# Designing a nanobody against an Spx/MgsR family regulator

How can a binder grip a surface made of acidic side chains, hydrophobic patches and exposed backbone? Each asks for different chemistry, and burying a polar group without a partner carries a cost. That is the problem posed by this site on an Spx/MgsR family RNA polymerase-binding regulatory protein from a Planctomycetota bacterium.

Target sequence: MEMFGYRQCGTCRKAQQWLREHGHEIAMKPIRDTPPTVSQLRSMLEYLGGNRKRLINTSSKDYRESGLKDRLSDLSDDALMRELRSNGNLIKRPFLLCDGGGTTGFKEDEWRELLGPLPS

Starting nanobody: QVQLVESGGGLVQAGGSLRLSCTASGYTHSFNAMAWYRQAPGKERELVAAINNVGRTKYADSVKGRFTISRDNTKNTVSLQMDSLKPEDTAVYYCNALLVIVAIRLREEFWGQGTQVTVSS

Structure prediction before any mutation:
């Protein structure tokens, strides 16, 4: 299980605390210095059901100033992944990968479903 | 198209051991959980063991301490080590995989064809 984020992000700290409370002690990978790989970004896009906007930090100044919003429909998935890797501020955080799944942003219901399902 | 293929079943004497294996194909990522179920003639299918994406396990009471589930996500494989086998363990054993994509609220289960385990006295 890997979580990418930013130490000054309140939501990322909240998510890390939530993981500790649910028995998962993991280090947060600094998303700007060690962004997810292209392979990890591709996997996350699949886990997001193809929703590219959930992969992107759309509230960021970098998103507005890069022109990515206007170019998004013209970019291939590979071109998008390379742009996200070149500037980790563009990647939605917290960014959580585990075996068999992943999600972006901290939504407690999603994180419970992701980390706990067992067949009944 | 996801396919689960079980192997390792067979005939064994009581007190013996078997190792079941199940490999998934047609999906390039790990599943959220994998499990073994079994069905004896005239009985309902029951959960034997499960393991999820964070390593949490669950066992039927009747197999605790005798069976061990494990997974190898690099090969998309789940295994069931069955020790101290009893005639009551005789059943068809089925592999199960659970896919969850939380962003679109997708929950899907896949099943193998089953492998026969027969434990003789």
């Amino acid at each position: 299980m890997e979580m990418f984020g930013y130490r000054q992000c309140g939501t990322c700290r909240k998510a890390q605390q939530w993981l500790r409370e649910h028995g998962h002690e993991i280090a947060m990978k600094p998303i700007r210095d060690t962004p997810p790989t292209v392979s990890q970004l591709r996997s996350m896009l699949e886990y997001l059901g193809g929703n590219r906007k959930r992969l992107i930090n759309t509230s960021s100044k970098d998103y507005r100033e890069s022109g990515l919003k206007d170019r998004l429909s013209d970019l291939s998935d590979d071109a998008l992944m390379r742009e996200l890797r070149s500037n980790g501020n563009l990647i939605k955080r917290p960014f959580l990968l585990c075996d068999g799944g992943g999600t972006t942003g901290f939504k407690e219901d999603e994180w419970r479903e992701l980390l706990g399902p067992l067949p009944s | 198209q996801v396919q689960l293929v079980e192997s390792g079943g067979g005939l064994v004497q009581a007190g013996g051991s078997l190792r079941l294996s199940c490999t998934a194909s047609g999906y390039t990522h790990s599943f959220n959980a994998m499990a073994w179920y079994r069905q004896a003639p005239g009985k309902e299918r029951e959960l034997v063991a499960a393991i999820n994406n964070v390593g949490r396990t669950k066992y039927a009471d009747s197999v605790k301490g005798r069976f061990t589930i494990s997974r190898d996500n690099t090969k998309n494989t789940v295994s069931l080590q069955m020790d101290s086998l009893k005639p009551e363990d005789t059943a068809v054993y089925y592999c199960n995989a659970l896919l969850v994509i939380v962003a679109i609220r997708l929950r899907e289960e896949f099943w193998g064809q089953g492998t026969q385990v027969t434990v003789s006295s």

Every structure and binding verdict here comes from computation, not experiment. Numbering runs sequentially along each chain, with no antibody scheme. Each round edits the template, the best design so far.

## Round 1: H29E and V100I

The edits are H to E at position 29 and V to I at position 100. In CDR1, H29 rests against target S43, E46 and Y47 and hydrogen-bonds to E46; in CDR3, V100 contacts target E113.

Predicted affinity falls. E29 hydrogen-bonds to target S43 and Y47 but brings a negative charge near E46, while I100 adds target P117. Repulsion is a plausible cause, though the edits are not separated.

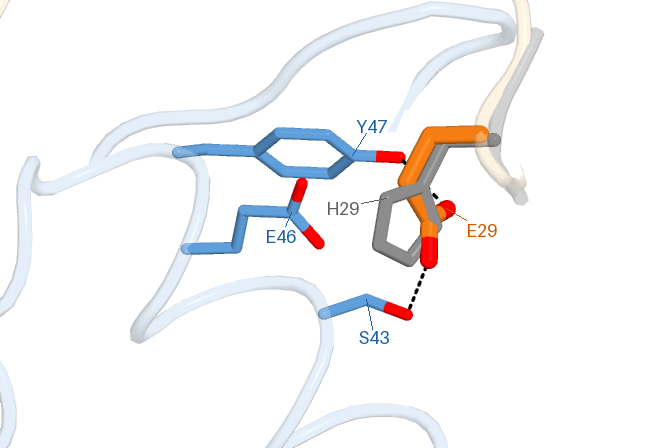
H29E beside target S43, E46 and Y47, with the old side chain gray, the new one orange and target residues blue. In every panel, a dashed line is a polar contact in that particular model; some don't hold up in repeat predictions, and the text doesn't count them.

## Round 2: I104L

This round changes I to L at position 104 in CDR3, where the isoleucine grazes target L48 and G49.

Predicted binding is about the same, and the template stays. L104 settles against target G49, suggesting that this spot accepts either isomer.

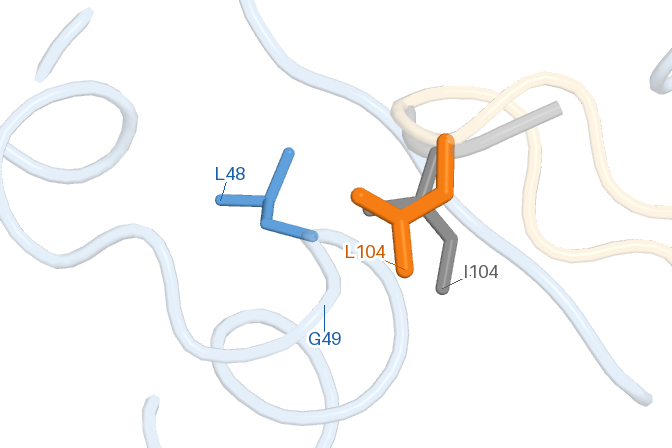
I104L near target L48 and G49.

## Round 3: N32D and A103P

Here the edits are N to D at position 32 and A to P at position 103. In CDR1, N32 hydrogen-bonds to the backbone of target G100; in CDR3, A103 lies against target L48.

The pair is predicted to weaken binding sharply, and no reliable complex emerges. Aspartate lacks asparagine's side-chain donor and proline constrains the loop, so either could be responsible.

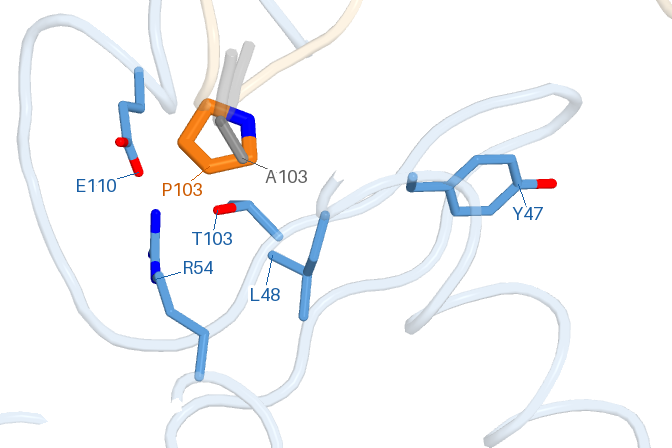
A103P with target Y47, L48, R54, T103 and E110.

## Round 4: F31L and A103I

Next come F to L at position 31 and A to I at position 103. F31, in CDR1, only brushes target D99 and G100, while A103 contacts target L48.

This is a far poorer predicted binder, with no dependable placement on the target. Isoleucine may be too bulky for alanine's space, but the CDR1 edit could also contribute.

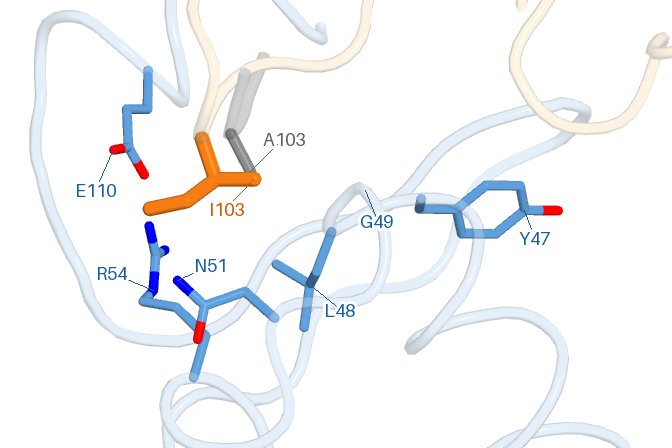
A103I among target Y47, L48, G49, R54 and E110.

## Round 5: N52L and I101T

The edits are N to L at position 52 and I to T at position 101. N52, in CDR2, touches target L118, and I101, in CDR3, leans on target Y47.

Predicted affinity falls steeply, and the binding arrangement becomes uncertain. Threonine offers the tyrosine less nonpolar surface, and leucine removes an amide near the target's backbone; either might matter.

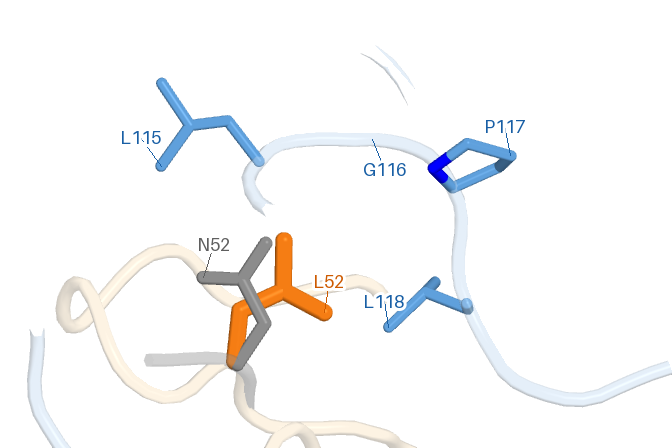
N52L beside target L115, G116, P117 and L118.

## Round 6: V100I and I101F

This round combines V to I at position 100 with I to F at position 101. The old residues contact target E113 and Y47, respectively.

The pair is predicted to strengthen binding and becomes the template. I100 stays on target E113, while F101 spans target E46 and Y47. The broad ring probably covers this helix better, although neither edit is tested alone.

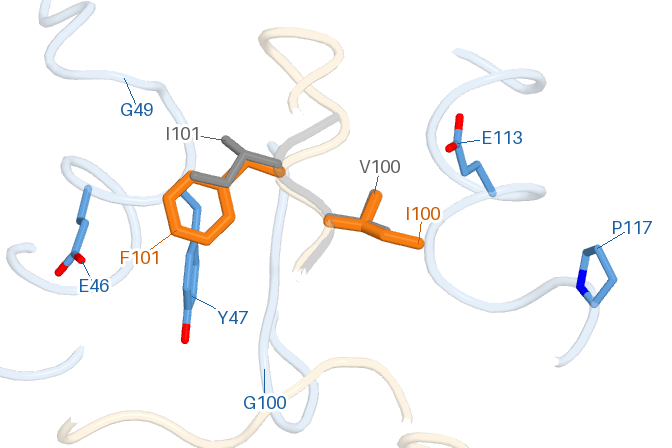
I101F and V100I with target E46, Y47, E113 and P117.

## Round 7: F101P

The edit is F to P at position 101, replacing the ring that lies over target E46 and Y47.

It is predicted to diminish binding greatly. P101 holds no consistent target contact, and binder V102 loses target T103. This single edit shows that the position matters, probably through both side-chain coverage and loop shape.

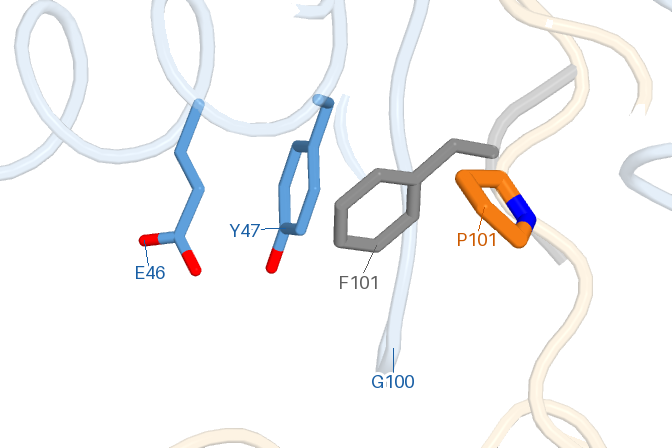
F101P near target E46, Y47 and G100.

## Round 8: A103V and R107N

Both edits lie in CDR3: A to V at position 103 and R to N at position 107. A103 sits against target L48, and R107 skims target E113.

The variant underperforms in silico. V103 reaches target R54 as well as L48, and N107 remains marginal to E113, but binder F101 and V102 lose target E46 and T103, respectively. Added bulk may shift the loop, or the lost positive charge may matter.

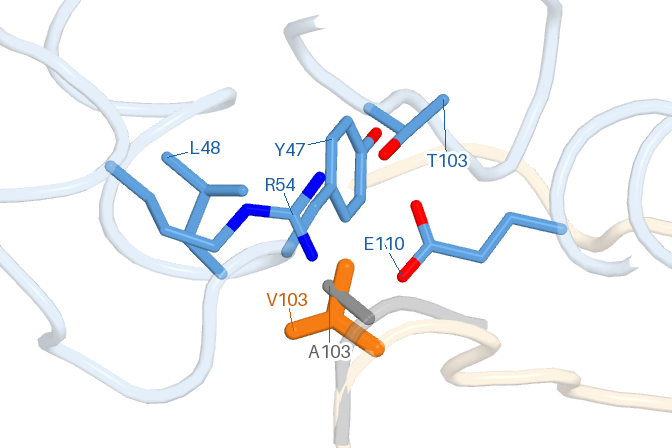
A103V with target Y47, L48, R54, T103 and E110.

## Round 9: F31L and I51W

The edits are F to L at position 31 and I to W at position 51. F31 has only glancing contact with target D99 and G100, as does I51, in CDR2, with target L118.

Predicted affinity falls. Both replacements stay equally peripheral, so the contacts do not explain the loss. These side chains may instead support the nanobody's own loops.

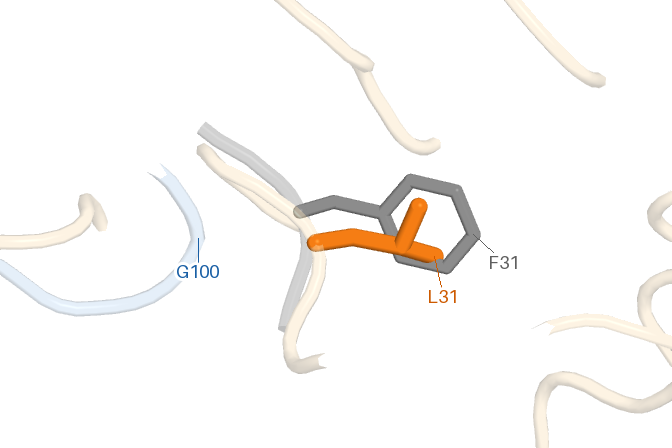
F31L near target G100.

## Round 10: S30Y and I104M

Now S to Y at position 30 accompanies I to M at position 104. In this template, S30 in CDR1 contacts target D99, and I104 contacts target G49.

The result is a poorer predicted binder. Y30 keeps target D99 and M104 extends to target L48, but binder F101 slips off target E46. The larger or longer side chains may disturb the existing fit.

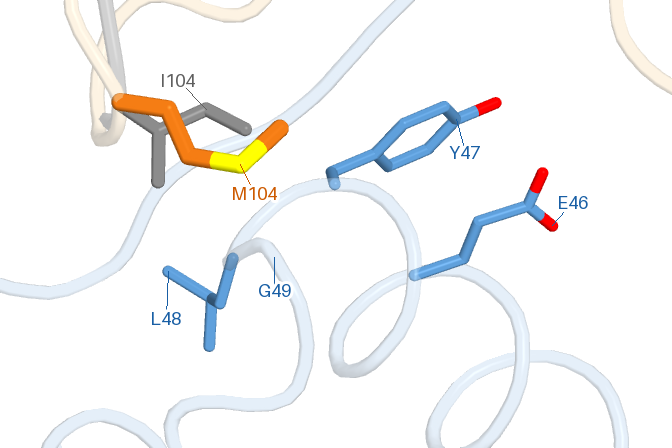
I104M beside target E46, Y47, L48 and G49.

## Round 11: N52V and L98S

The edits are N to V at position 52 and L to S at position 98. N52 now hydrogen-bonds to the backbone of target G116 and touches L118; L98, in CDR3, has no lasting target contact.

They are predicted to weaken binding. V52 retains target L118 but cannot make the side-chain hydrogen bond, and binder N53 loses its bond to the backbone of target L114. S98 makes no steady contact either. The lost polar links are a likely cost.

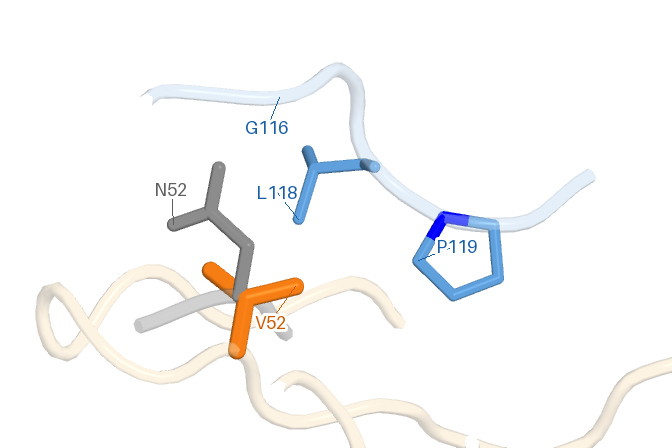
N52V with target G116, L118 and P119.

## Round 12: R56S and L99R

This round makes R to S at position 56 and L to R at position 99. R56, in CDR2, hydrogen-bonds to the backbone of target H22, while L99, in CDR3, has no stable target partner.

Predicted affinity rises, and both edits enter the template. S56 just grazes target L118, and R99 finds no steady partner. However, binder N52 now rests on target G116, and binder N53 bonds to that glycine's backbone. The benefit may be indirect, through a reseated CDR2.

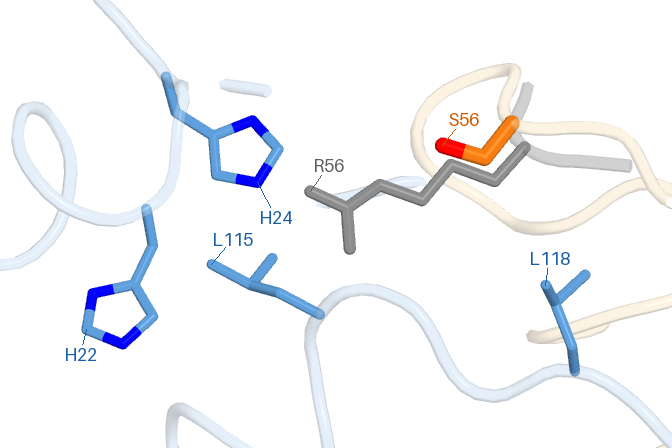
R56S with target H22, H24, L115 and L118.

## Round 13: A33V and I104L

The edits are A to V at position 33, in CDR1, and I to L at position 104. A33 contacts target P119, and I104 contacts target G49.

The design underperforms in silico. V33 moves onto target G116, L104 keeps G49, and binder N53 loses its bond to the backbone of target G116. The leucine was neutral in round 2, which casts suspicion on valine, though the template has since changed.

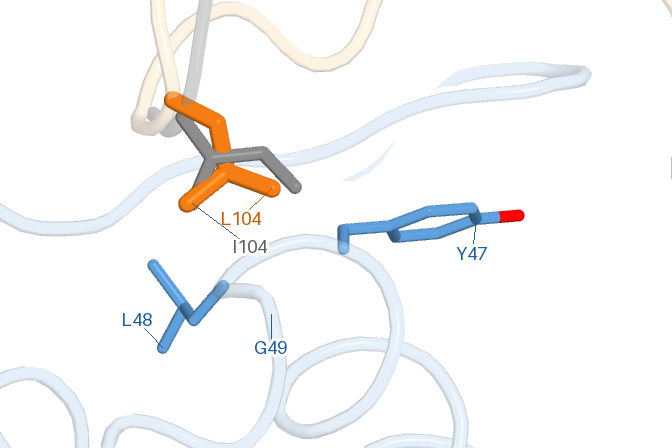
I104L beside target Y47, L48 and G49.

## Round 14: A33V and V54L

Here A to V at position 33 is paired with V to L at position 54. A33 touches target P119, and V54, in CDR2, touches target H24.

Predicted affinity holds roughly level, so the template stays. V33 contacts target P117 and P119, and L54 moves to target M1 and L115. Binder N53 loses its bonds to the backbone of target L114 and G116, so gains and losses may cancel. Valine at position 33 is evidently not always costly.

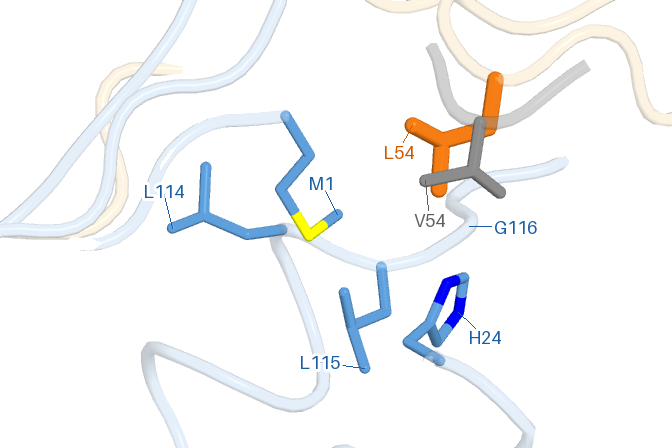
V54L with target M1, H24, L114, L115 and G116.

## Round 15: N32R

The edit is N to R at position 32. In this template, N32 sits only loosely near target D99, G100, G101, L114 and P117.

It is predicted to boost binding and is carried forward. R32 hydrogen-bonds to the backbone of target E113, L114 and G116 and lies against L114. These carbonyls, at and just beyond a helix end, probably suit arginine's long reach and multiple donors. As the only edit, it earns the credit.

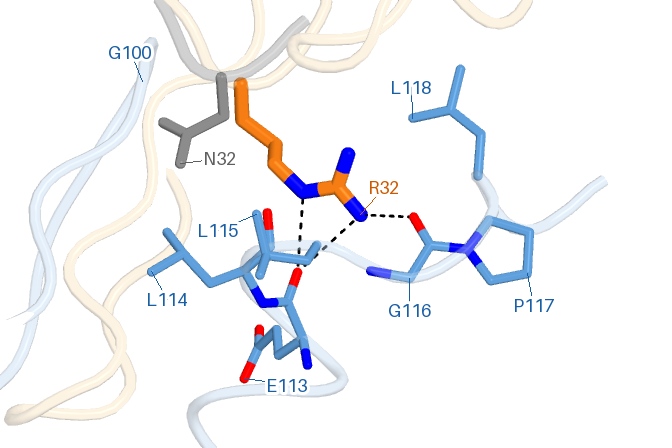
N32R with target G100, E113, L114, G116 and P117.

## Round 16: R32N and N52D

The edits are R to N at position 32 and N to D at position 52. R32 bonds to the backbone of target E113, L114 and G116, while N52 contacts target L118.

Predicted affinity falls. N32 merely touches target G100, and D52 contacts target G116 and L118. Losing arginine's hydrogen bonds probably explains the drop, in line with round 15, so the aspartate's own effect is unclear.

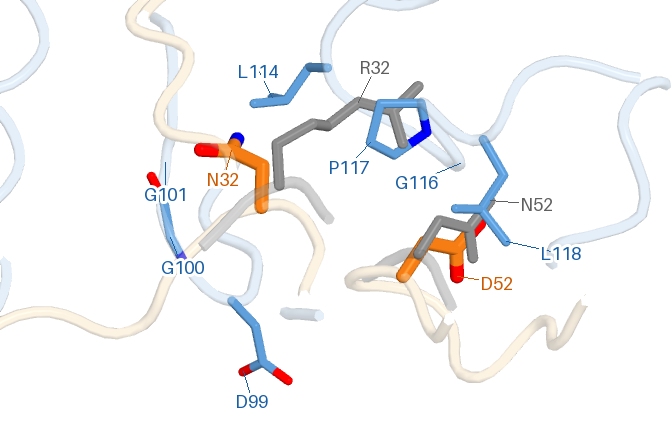
R32N and N52D with target D99, G100, L114, G116 and L118.

## Round 17: A103H and R107K

This round makes A to H at position 103 and R to K at position 107. A103 contacts target L48, and R107 now forms a salt bridge with target E113.

The variant is a much poorer predicted binder. H103 adds a hydrogen bond to the backbone of target L48 and K107 preserves the salt bridge, while binder I104 loses target G49. The contacts hardly explain so large a loss; crowding by histidine is one possibility.

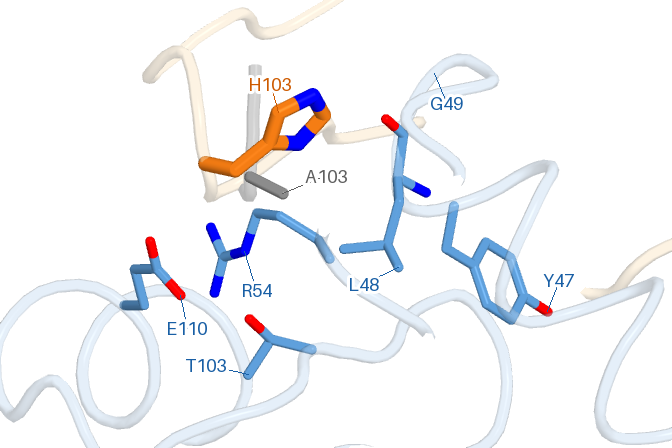
A103H among target Y47, L48, G49, R54, T103 and E110.

## The overall best design

The round 15 template carries N32R, R56S, L99R, V100I and I101F. It is a far better predicted binder than the start, and its interface is modelled with confidence.

Final sequence: QVQLVESGGGLVQAGGSLRLSCTASGYTHSFRAMAWYRQAPGKERELVAAINNVGSTKYADSVKGRFTISRDNTKNTVSLQMDSLKPEDTAVYYCNALRIFVAIRLREEFWGQGTQVTVSS

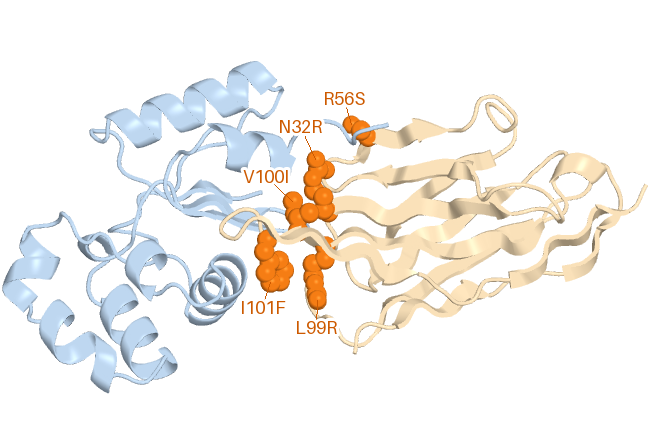
The final complex, with the target pale blue, the binder pale orange and side chains that differ from the start as orange spheres.

## What this target wants

The predictions favor hydrogen-bond donors facing the target's backbone from E113 to G116. Arginine at binder position 32 has the clearest support, and binder N53 also bonds to target L114. Asparagine is the safest choice at binder position 52, although its replacements all come with other edits.

In CDR3, they favor hydrophobic side chains: binder I100 and V102 over target E113 and L114, and isoleucine or leucine at position 104 against target G49. Phenylalanine at position 101 belongs to an improving pair, though it lacks a firm contact in the final model. Position 103 seems best kept small beside target L48, since every replacement loses, albeit never tested alone.

At the target's acidic residues, the favored design places binder H29 at E46, N73 at D99 and R107 at E113. The predictions argue against proline at binder position 101 and, more tentatively, against acidic residues at positions 29 and 32 or leucine at position 31. Extra contacts alone do not assure a predicted gain.